Q: What is the target, and where does the binder sit?

A: It is a HicA family toxin from a type II toxin-antitoxin system of Alphaproteobacteria. The binder, an antibody Fv, is modelled across a helix, the following loop and adjoining strands. All structures and binding outcomes here are predicted, not measured.

Q: The target sequence is: MKPPDLLRRLARLAARRGWVLEVSQGSRHTKVRLNGRLATVPRHATDLPIGTLRAILKQLGVTVADLEE

The starting Fv is: VH: QVQLQQSGAELVKPGASVKISCKASGVTSDLYFINWVKQRPGKGLEWIGQILMIDGIANYNGKFKGKATLTADKSSSTAYMQLSSLSSEDSAVYFCARLNPYPRGNALDYWGQGTSVTVSS VL: DIQMTQTTSSLSASLGDRVTISCRASQDISKRLNWYQQKPDGTVKLLIYYASKLQSGVPSRFSGSGSGTDYSLTISNLEQEDIATYFCQQRVRSIITFGGGTKLEIK

The two are predicted to dock like this:
Amino acid sequence: MKPPDLLRRLARLAARRGWVLEVSQGSRHTKVRLNGRLATVPRHATDLPIGTLRAILKQLGVTVADLEE
Amino acid sequence: QVQLQQSGAELVKPGASVKISCKASGVTSDLYFINWVKQRPGKGLEWIGQILMIDGIANYNGKFKGKATLTADKSSSTAYMQLSSLSSEDSAVYFCARLNPYPRGNALDYWGQGTSVTVSS
Amino acid sequence: DIQMTQTTSSLSASLGDRVTISCRASQDISKRLNWYQQKPDGTVKLLIYYASKLQSGVPSRFSGSGSGTDYSLTISNLEQEDIATYFCQQRVRSIITFGGGTKLEIK
Repeated sequence: MKPPDLLRRLARLAARRGWVLEVSQGSRHTKVRLNGRLATVPRHATDLPIGTLRAILKQLGVTVADLEE
Repeated sequence: QVQLQQSGAELVKPGASVKISCKASGVTSDLYFINWVKQRPGKGLEWIGQILMIDGIANYNGKFKGKATLTADKSSSTAYMQLSSLSSEDSAVYFCARLNPYPRGNALDYWGQGTSVTVSS
Repeated sequence: DIQMTQTTSSLSASLGDRVTISCRASQDISKRLNWYQQKPDGTVKLLIYYASKLQSGVPSRFSGSGSGTDYSLTISNLEQEDIATYFCQQRVRSIITFGGGTKLEIK
């Protein structure tokens, strides 16, 4: 899953749950706040390693299953 | 350069339904919400709900559940709001506005011109 | 729901004046506070987002401040085009709420 795809899925999850998604760009990272929980997503490039993806989602208080619905 | 163009004024009878459109142009991403806001004459602004343009997921203010139905046609970048069982309380100007996850604070950064709905007695 | 209060419903001032419009939230909104201008013809535009950040294309005589529950919009050097109603708005969670508005008139 690439970082832009993750952001799209987080937006869909936020819409589905009635949560607020906030996104701000840094130089090397994107800060994401989902329902008040913060995580940092790498800005580039290729697929996120599964371990990195799961760590980001844990910080946001959600699971891979939540993204899939 | 983003522009939201709403459909024209509506004069309708009590008990009828009306469907208002909001066409977005100049947008570079489909990752945004269209929000709907009600303004009665001399009154403040009430949030009705929002719709995510990419897949049509809608969220509503509980006050407007059963009154408003939000839909989207992403191929034409057009959002719709249908108001049902119209009464005089529904006479208002209705705005659409874009909500972008950027910048922080989830602001309504571009607004349509408003659509006047008048429910005649 | 978070209630937004603008205690001043209308305000009259002279060209060139500095005015401040207040907005209070019923609970901490952590600067998730936006300001909008509605002109007499009904058109609405964003002025300030995240309490203090100026939207692109908005004159620098507009500024915002505040934190927690108390926020304000300041307009310096009033111009004729500033005749409008000003609304604050919050979104901390799913529900958006607006203040009741402050109508600004110029003598």

Numbering runs sequentially along each chain. Does heavy-chain L52I+D55Q+Y102H with light-chain S94N undermine what this first incumbent does well?

A: Yes, severely: the candidate has no reliable predicted placement. Originally, heavy-chain L52 rests on target R12 and A15, D55 forms a salt bridge with target R12, and Y102 lies against target V23 and Q25. Light-chain S94 touches target G18. Losing the salt bridge may matter, but no change is isolated.

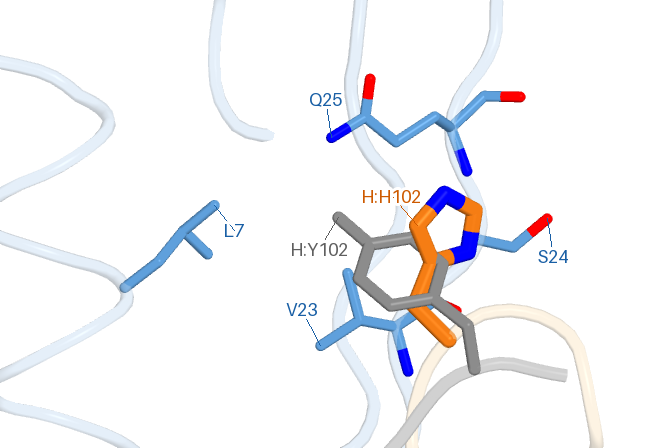
Heavy-chain Y102H, with the old side chain gray, the new one orange, and target L7, V23, S24 and Q25 blue. These views use one predicted model apiece and draw its polar contacts as dashes; a bond that most other predictions lack is treated as absent in the text.

Q: Tell me what heavy-chain I57V with light-chain R32Y+K53N does to affinity.

A: It lowers predicted affinity. Heavy-chain V57 still touches target A15 and R16, and light-chain position 53 stays off the interface. Light-chain Y32 trades a salt bridge to target E22 for a hydrogen bond and packing. Heavy-chain R104 takes over that bridge but approaches target R33, a possible repulsion.

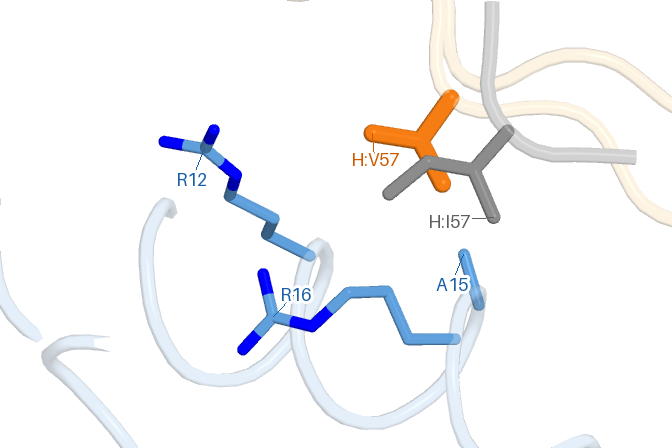
Heavy-chain I57V beside target R12, A15 and R16.

Q: How would light-chain R32W+R93Y+S94W change engagement with the target?

A: It greatly weakens modelled engagement, leaving no convincing pose. Light-chain R32 pairs with target E22 in the incumbent, while R93 grazes target V20 and S94 meets target G18. Bulky aromatics may not fit along this loop and strand.

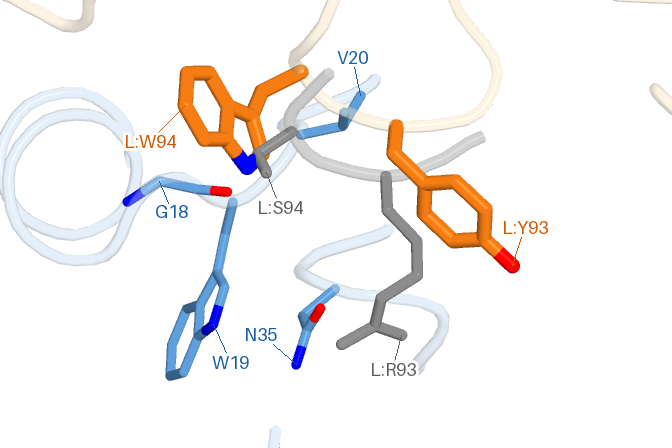
Light-chain R93Y+S94W near target G18, W19, V20 and N35.

Q: With heavy-chain L31R+D55Y, would the complex be more or less stable?

A: Far less stable, by prediction, with no settled arrangement. Heavy-chain L31 normally covers target A11, and D55 pairs with target R12. Adding a positive charge and removing a negative one probably suits this arginine-rich helix poorly.

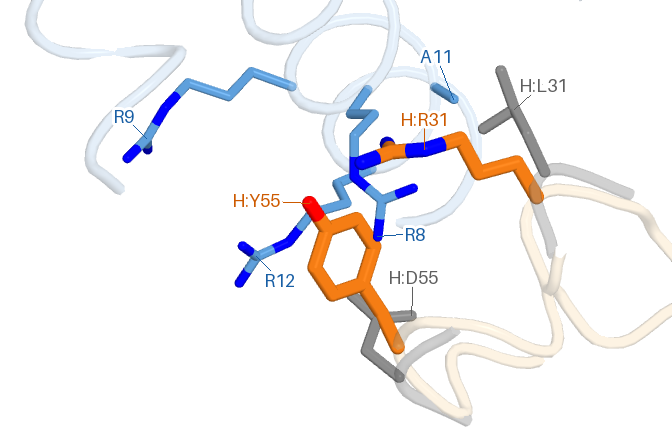
Heavy-chain L31R+D55Y laid onto the earlier pose, near target R8, A11 and R12.

Q: Does light-chain R91N+V92N+S94N undermine the incumbent's strengths?

A: No, it is predicted to build on them, and becomes the incumbent. Light-chain V92 only brushes target V20, whereas N92 hydrogen-bonds to target R33 through both backbone and side chain. N91 keeps the contact with target V20, and N94 shifts from target G18 to W19. Neutral amides plausibly suit this basic neighbourhood. The gain comes although heavy-chain D30 loses its salt bridge to target R8, and heavy-chain N59 its hydrogen bond to target A15.

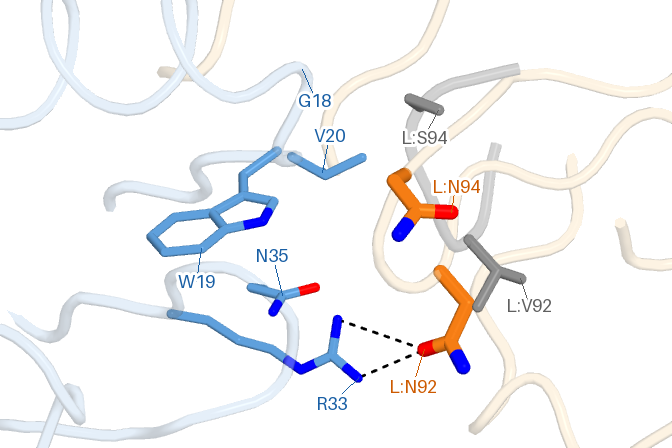
Light-chain V92N+S94N near target G18, W19, V20 and R33.

Q: What does heavy-chain S29N+I57V+P103M with light-chain R32Y do to affinity?

A: It raises computed affinity, so this candidate takes over. Light-chain Y32 hydrogen-bonds to target E22 and lies against target R33 without arginine's like charge. Heavy-chain R104 now bridges to target E22, which also gains a hydrogen bond from the heavy-chain G105 backbone. Heavy-chain V57 keeps its helix contacts, M103 skims the target, and N29 stays clear. I57V and R32Y also appear in an earlier losing candidate, so context seems to matter.

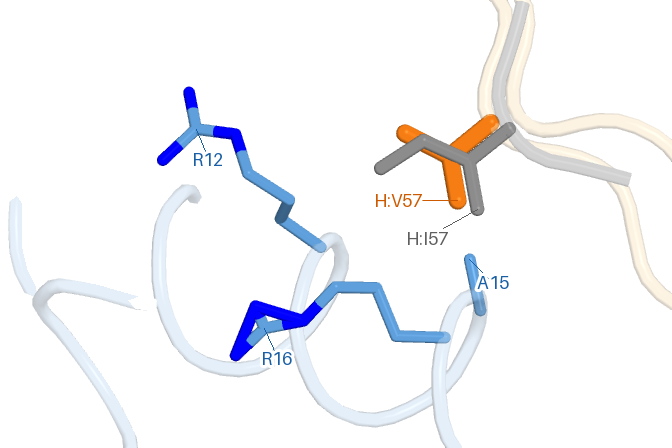
Heavy-chain I57V against target R12, A15 and R16.

Q: How would heavy-chain Y102F with light-chain R93K alter engagement?

A: It sharply weakens predicted engagement. Heavy-chain F102 still rests on target V23 and Q25. Light-chain K93 keeps the backbone hydrogen bond to target V20 and contact with N35, adds target G36, and no longer sits near target R33. These contacts do not explain the drop.

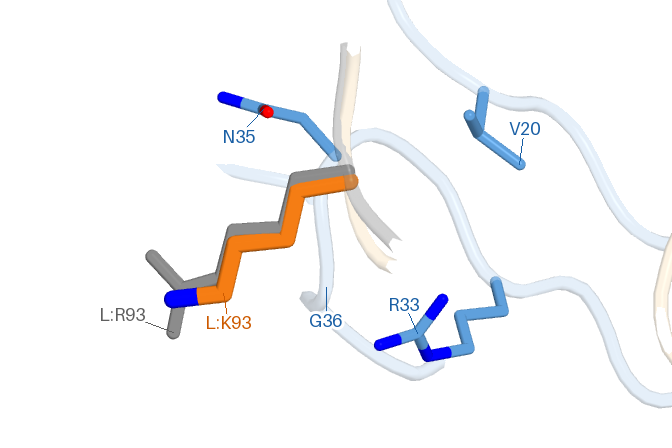
Light-chain R93K near target V20, R33, N35 and G36.

Q: Would heavy-chain L31Y+N59D+Y102F+R104H make the complex more or less stable?

A: Much less stable in the model, which finds no dependable pose. In the incumbent, these positions meet target R8, G18, the V23 and Q25 patch, and E22, respectively. Mostly neutral histidine is unlikely to replace arginine's salt bridge to target E22, though the other changes may contribute.

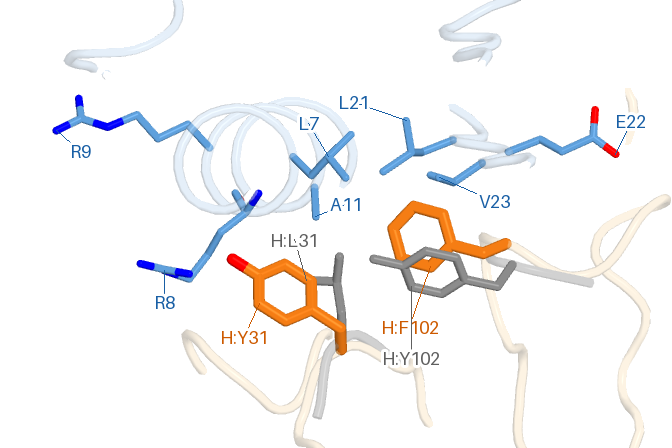
Heavy-chain L31Y+Y102F laid onto the earlier pose, near target R8, A11 and V23.

Q: Does heavy-chain N59D+R104P undermine what the incumbent does well?

A: Yes, heavily, and no clear complex is predicted. Proline cannot keep heavy-chain R104's salt bridge to target E22 and may distort CDR-H3. Aspartate puts a charge where heavy-chain N59 lies against target G18. Either could be costly.

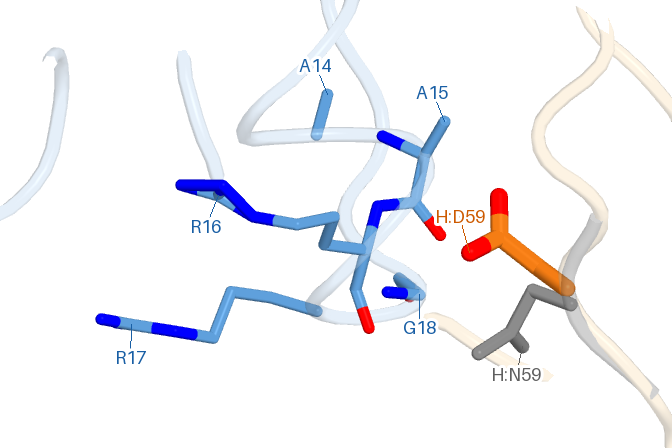
Heavy-chain N59D laid onto the earlier pose, near target A15, R16 and G18.

Q: Tell me how heavy-chain F33V+P101Y affects affinity.

A: It lowers expected affinity. Heavy-chain Y101 keeps proline's contact with target L21 and backbone bond to V23, and adds a hydrogen bond to the target A11 backbone. However, the smaller heavy-chain V33 loses phenylalanine's contact with target A15, and packing on target G18, E22 and R33 thins elsewhere. Those losses apparently outweigh the addition.

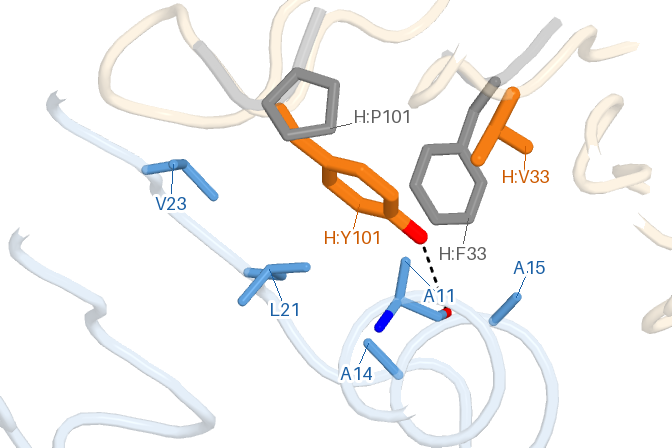
Heavy-chain F33V+P101Y near target A11, A15, L21 and V23.

Q: How would engagement respond to heavy-chain L31Y+D55E with light-chain N92V+N94L?

A: It is predicted to weaken greatly. Heavy-chain Y31 gains a hydrogen bond to target R8, but E55 merely touches target R12 where aspartate forms a salt bridge. Light-chain V92 gives up hydrogen bonding to target R33, and L94 moves from target W19 to G18 and V20. The lost polar pairings are a likely cause; keeping a charge does not guarantee keeping its bridge.

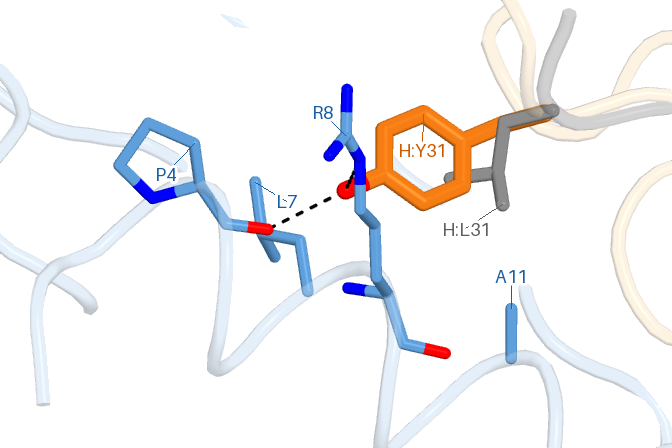
Heavy-chain L31Y near target P4, L7, R8 and A11.

Q: If heavy-chain L31I+Y102F and light-chain R93K went in, would stability rise or fall?

A: Modelled stability is about equal, so the incumbent stays. Heavy-chain I31 keeps target R8 and also reaches target L7, while heavy-chain F102 and light-chain K93 make the same contacts as in their earlier pairing. That pair alone fares far worse, so L31I appears to compensate, perhaps through extra hydrophobic packing.

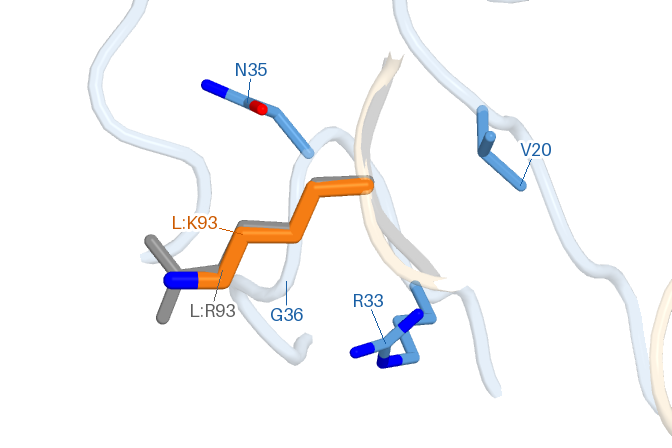
Light-chain R93K beside target V20, R33, N35 and G36.

Q: Does heavy-chain F33I+P101L+Y102D+G105L undermine the existing interface?

A: Yes, drastically; prediction gives no trustworthy placement. Heavy-chain F33 covers target A15 in the incumbent, while P101, Y102 and G105 follow the target strand from L21 to Q25. Proline and glycine both make backbone hydrogen bonds there, so replacing them may disrupt the loop shape those bonds need.

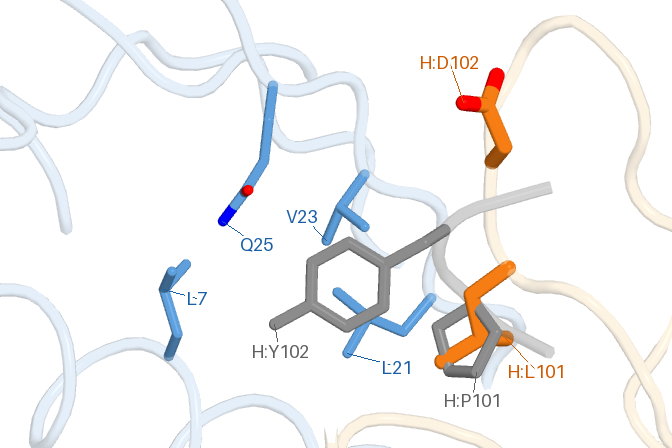
Heavy-chain P101L+Y102D near target L7, L21, V23 and Q25.

Q: Tell me what heavy-chain I54L+N59D+Y102Q does to affinity.

A: Predicted affinity falls steeply, and the pose is unresolved. Beforehand, heavy-chain I54 touches target R8, N59 target G18, and Y102 target V23 and Q25. Losing the aromatic ring may hurt, but N59D also recurs in poor candidates.

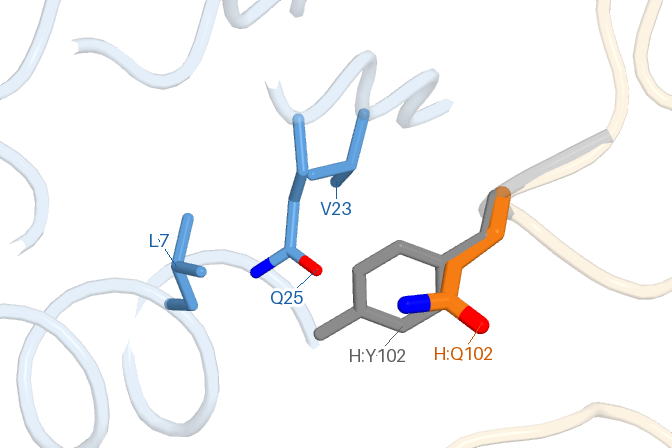
Heavy-chain Y102Q laid onto the earlier pose, near target L7, V23 and Q25.

Q: How would light-chain S30K+I95P change engagement?

A: It strengthens modelled engagement and is carried forward. Neither position holds a steady target contact before or after, so the effect seems indirect, perhaps through proline shaping CDR-L3. Heavy-chain N59 regains its hydrogen bond to the target A15 backbone, and heavy-chain R104 adds packing against target E22. Against that, some packing on target V20 and light-chain N92's backbone bond to target R33 disappear, and heavy-chain K74 nears the like-charged target R8.

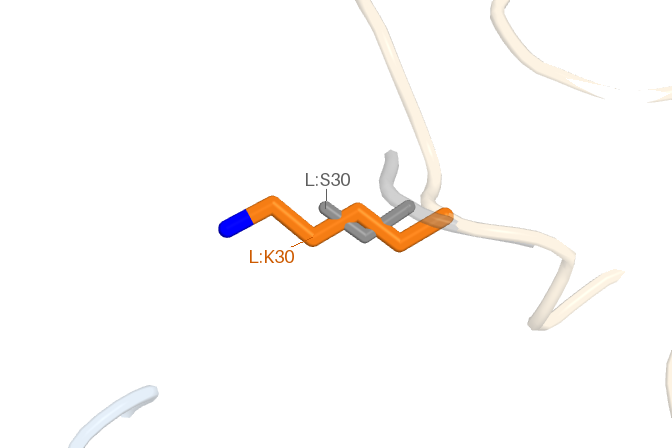
Light-chain S30K, with no target residue close enough to draw.

Q: With heavy-chain I54R+M103R, is the complex more or less stable?

A: About equally stable, as computed, and the incumbent remains. Heavy-chain R54 still lies against target R8 despite their like charges, and R103, like methionine, only grazes target E22. Heavy-chain D55 loses its salt bridge, which in this incumbent is to target R8, but touches target R12, while heavy-chain K74 leaves target R8. These effects may cancel.

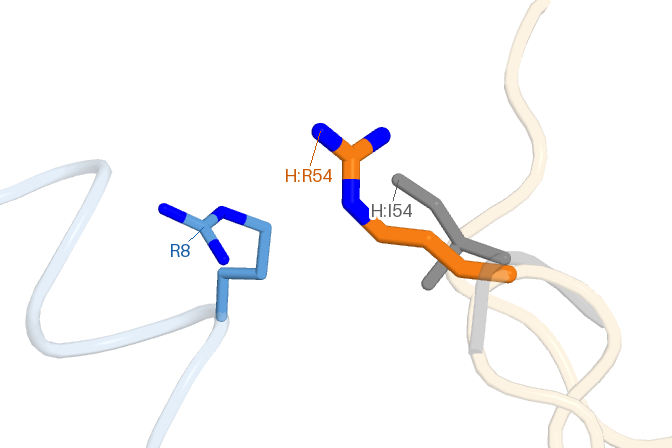
Heavy-chain I54R beside target R8.

Q: Does heavy-chain D55N+A58V with light-chain R93K+N94D undermine the incumbent's strengths?

A: Yes, by a wide predicted margin, with no credible pose. Neutralising heavy-chain D55 removes the charge that pairs with target R8, and light-chain N94D puts an acid where an amide hydrogen-bonds to the target G18 backbone. These seem likelier causes than the other changes, whose positions hardly reach the target.

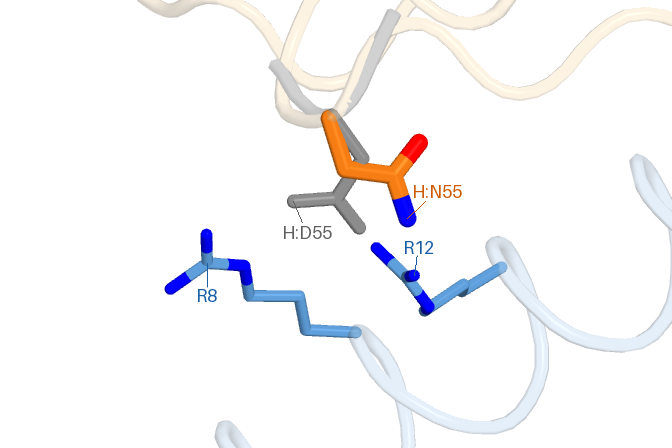
Heavy-chain D55N laid onto the earlier pose, near target R8 and R12.

Q: What does heavy-chain F33Y+N59V+M103N+R104H do to affinity?

A: It greatly lowers predicted affinity. Heavy-chain Y33 adds a hydrogen bond to the target A11 backbone, but V59 loses the one to target A15, and H104 replaces the salt bridge to target E22 with a hydrogen bond. Heavy-chain N103 is out of contact, and L52 and V57 lose some helix packing. The new bond seemingly cannot repay these losses.

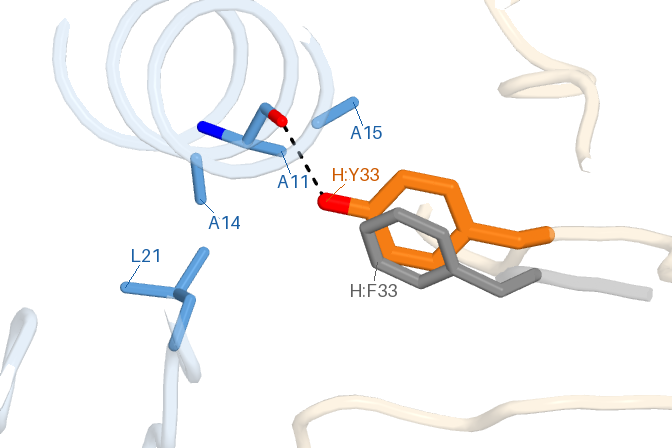
Heavy-chain F33Y near target A11, A14, A15 and L21.

Q: Which design is best overall?

A: The one carrying heavy-chain S29N+I57V+P103M and light-chain S30K+R32Y+R91N+V92N+S94N+I95P. It is predicted to bind far better than the start, with a confidently modelled interface.

Its sequence is: VH: QVQLQQSGAELVKPGASVKISCKASGVTNDLYFINWVKQRPGKGLEWIGQILMIDGVANYNGKFKGKATLTADKSSSTAYMQLSSLSSEDSAVYFCARLNPYMRGNALDYWGQGTSVTVSS VL: DIQMTQTTSSLSASLGDRVTISCRASQDIKKYLNWYQQKPDGTVKLLIYYASKLQSGVPSRFSGSGSGTDYSLTISNLEQEDIATYFCQQNNRNPITFGGGTKLEIK

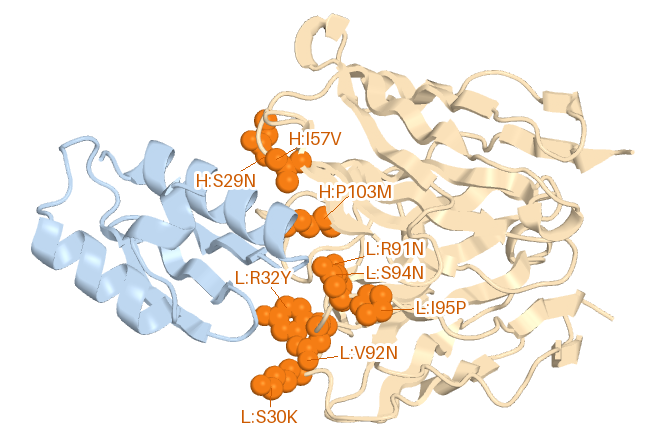
The whole final complex, with the target pale blue, the binder pale orange, and side chains that differ from the start as orange spheres.

Q: What does this target want from a binder?

A: On the helix, the predictions favor hydrophobic side chains at heavy-chain 31, 33, 52 and 57, covering target A11, A15 and the neighbouring arginines. They also favor aspartate at heavy-chain 55, facing target R8 or R12. Asparagines at heavy-chain 59 and light-chain 94 suit the target backbone at A15 and G18.

Along the strand, they favor heavy-chain P101, G105 and N106 hydrogen-bonding to target V23, E22 and L21, with an aromatic ring at heavy-chain 102. Target E22 takes a salt bridge from heavy-chain R104 and a hydrogen bond from light-chain Y32, while target R33 has neutral partners in light-chain Y32 and N92.

They disfavor candidates that replace heavy-chain F33, D55, N59, P101 or R104, or crowd the light-chain loops with bulky aromatics. Those changes all come in combinations, so the role of each single position remains an inference.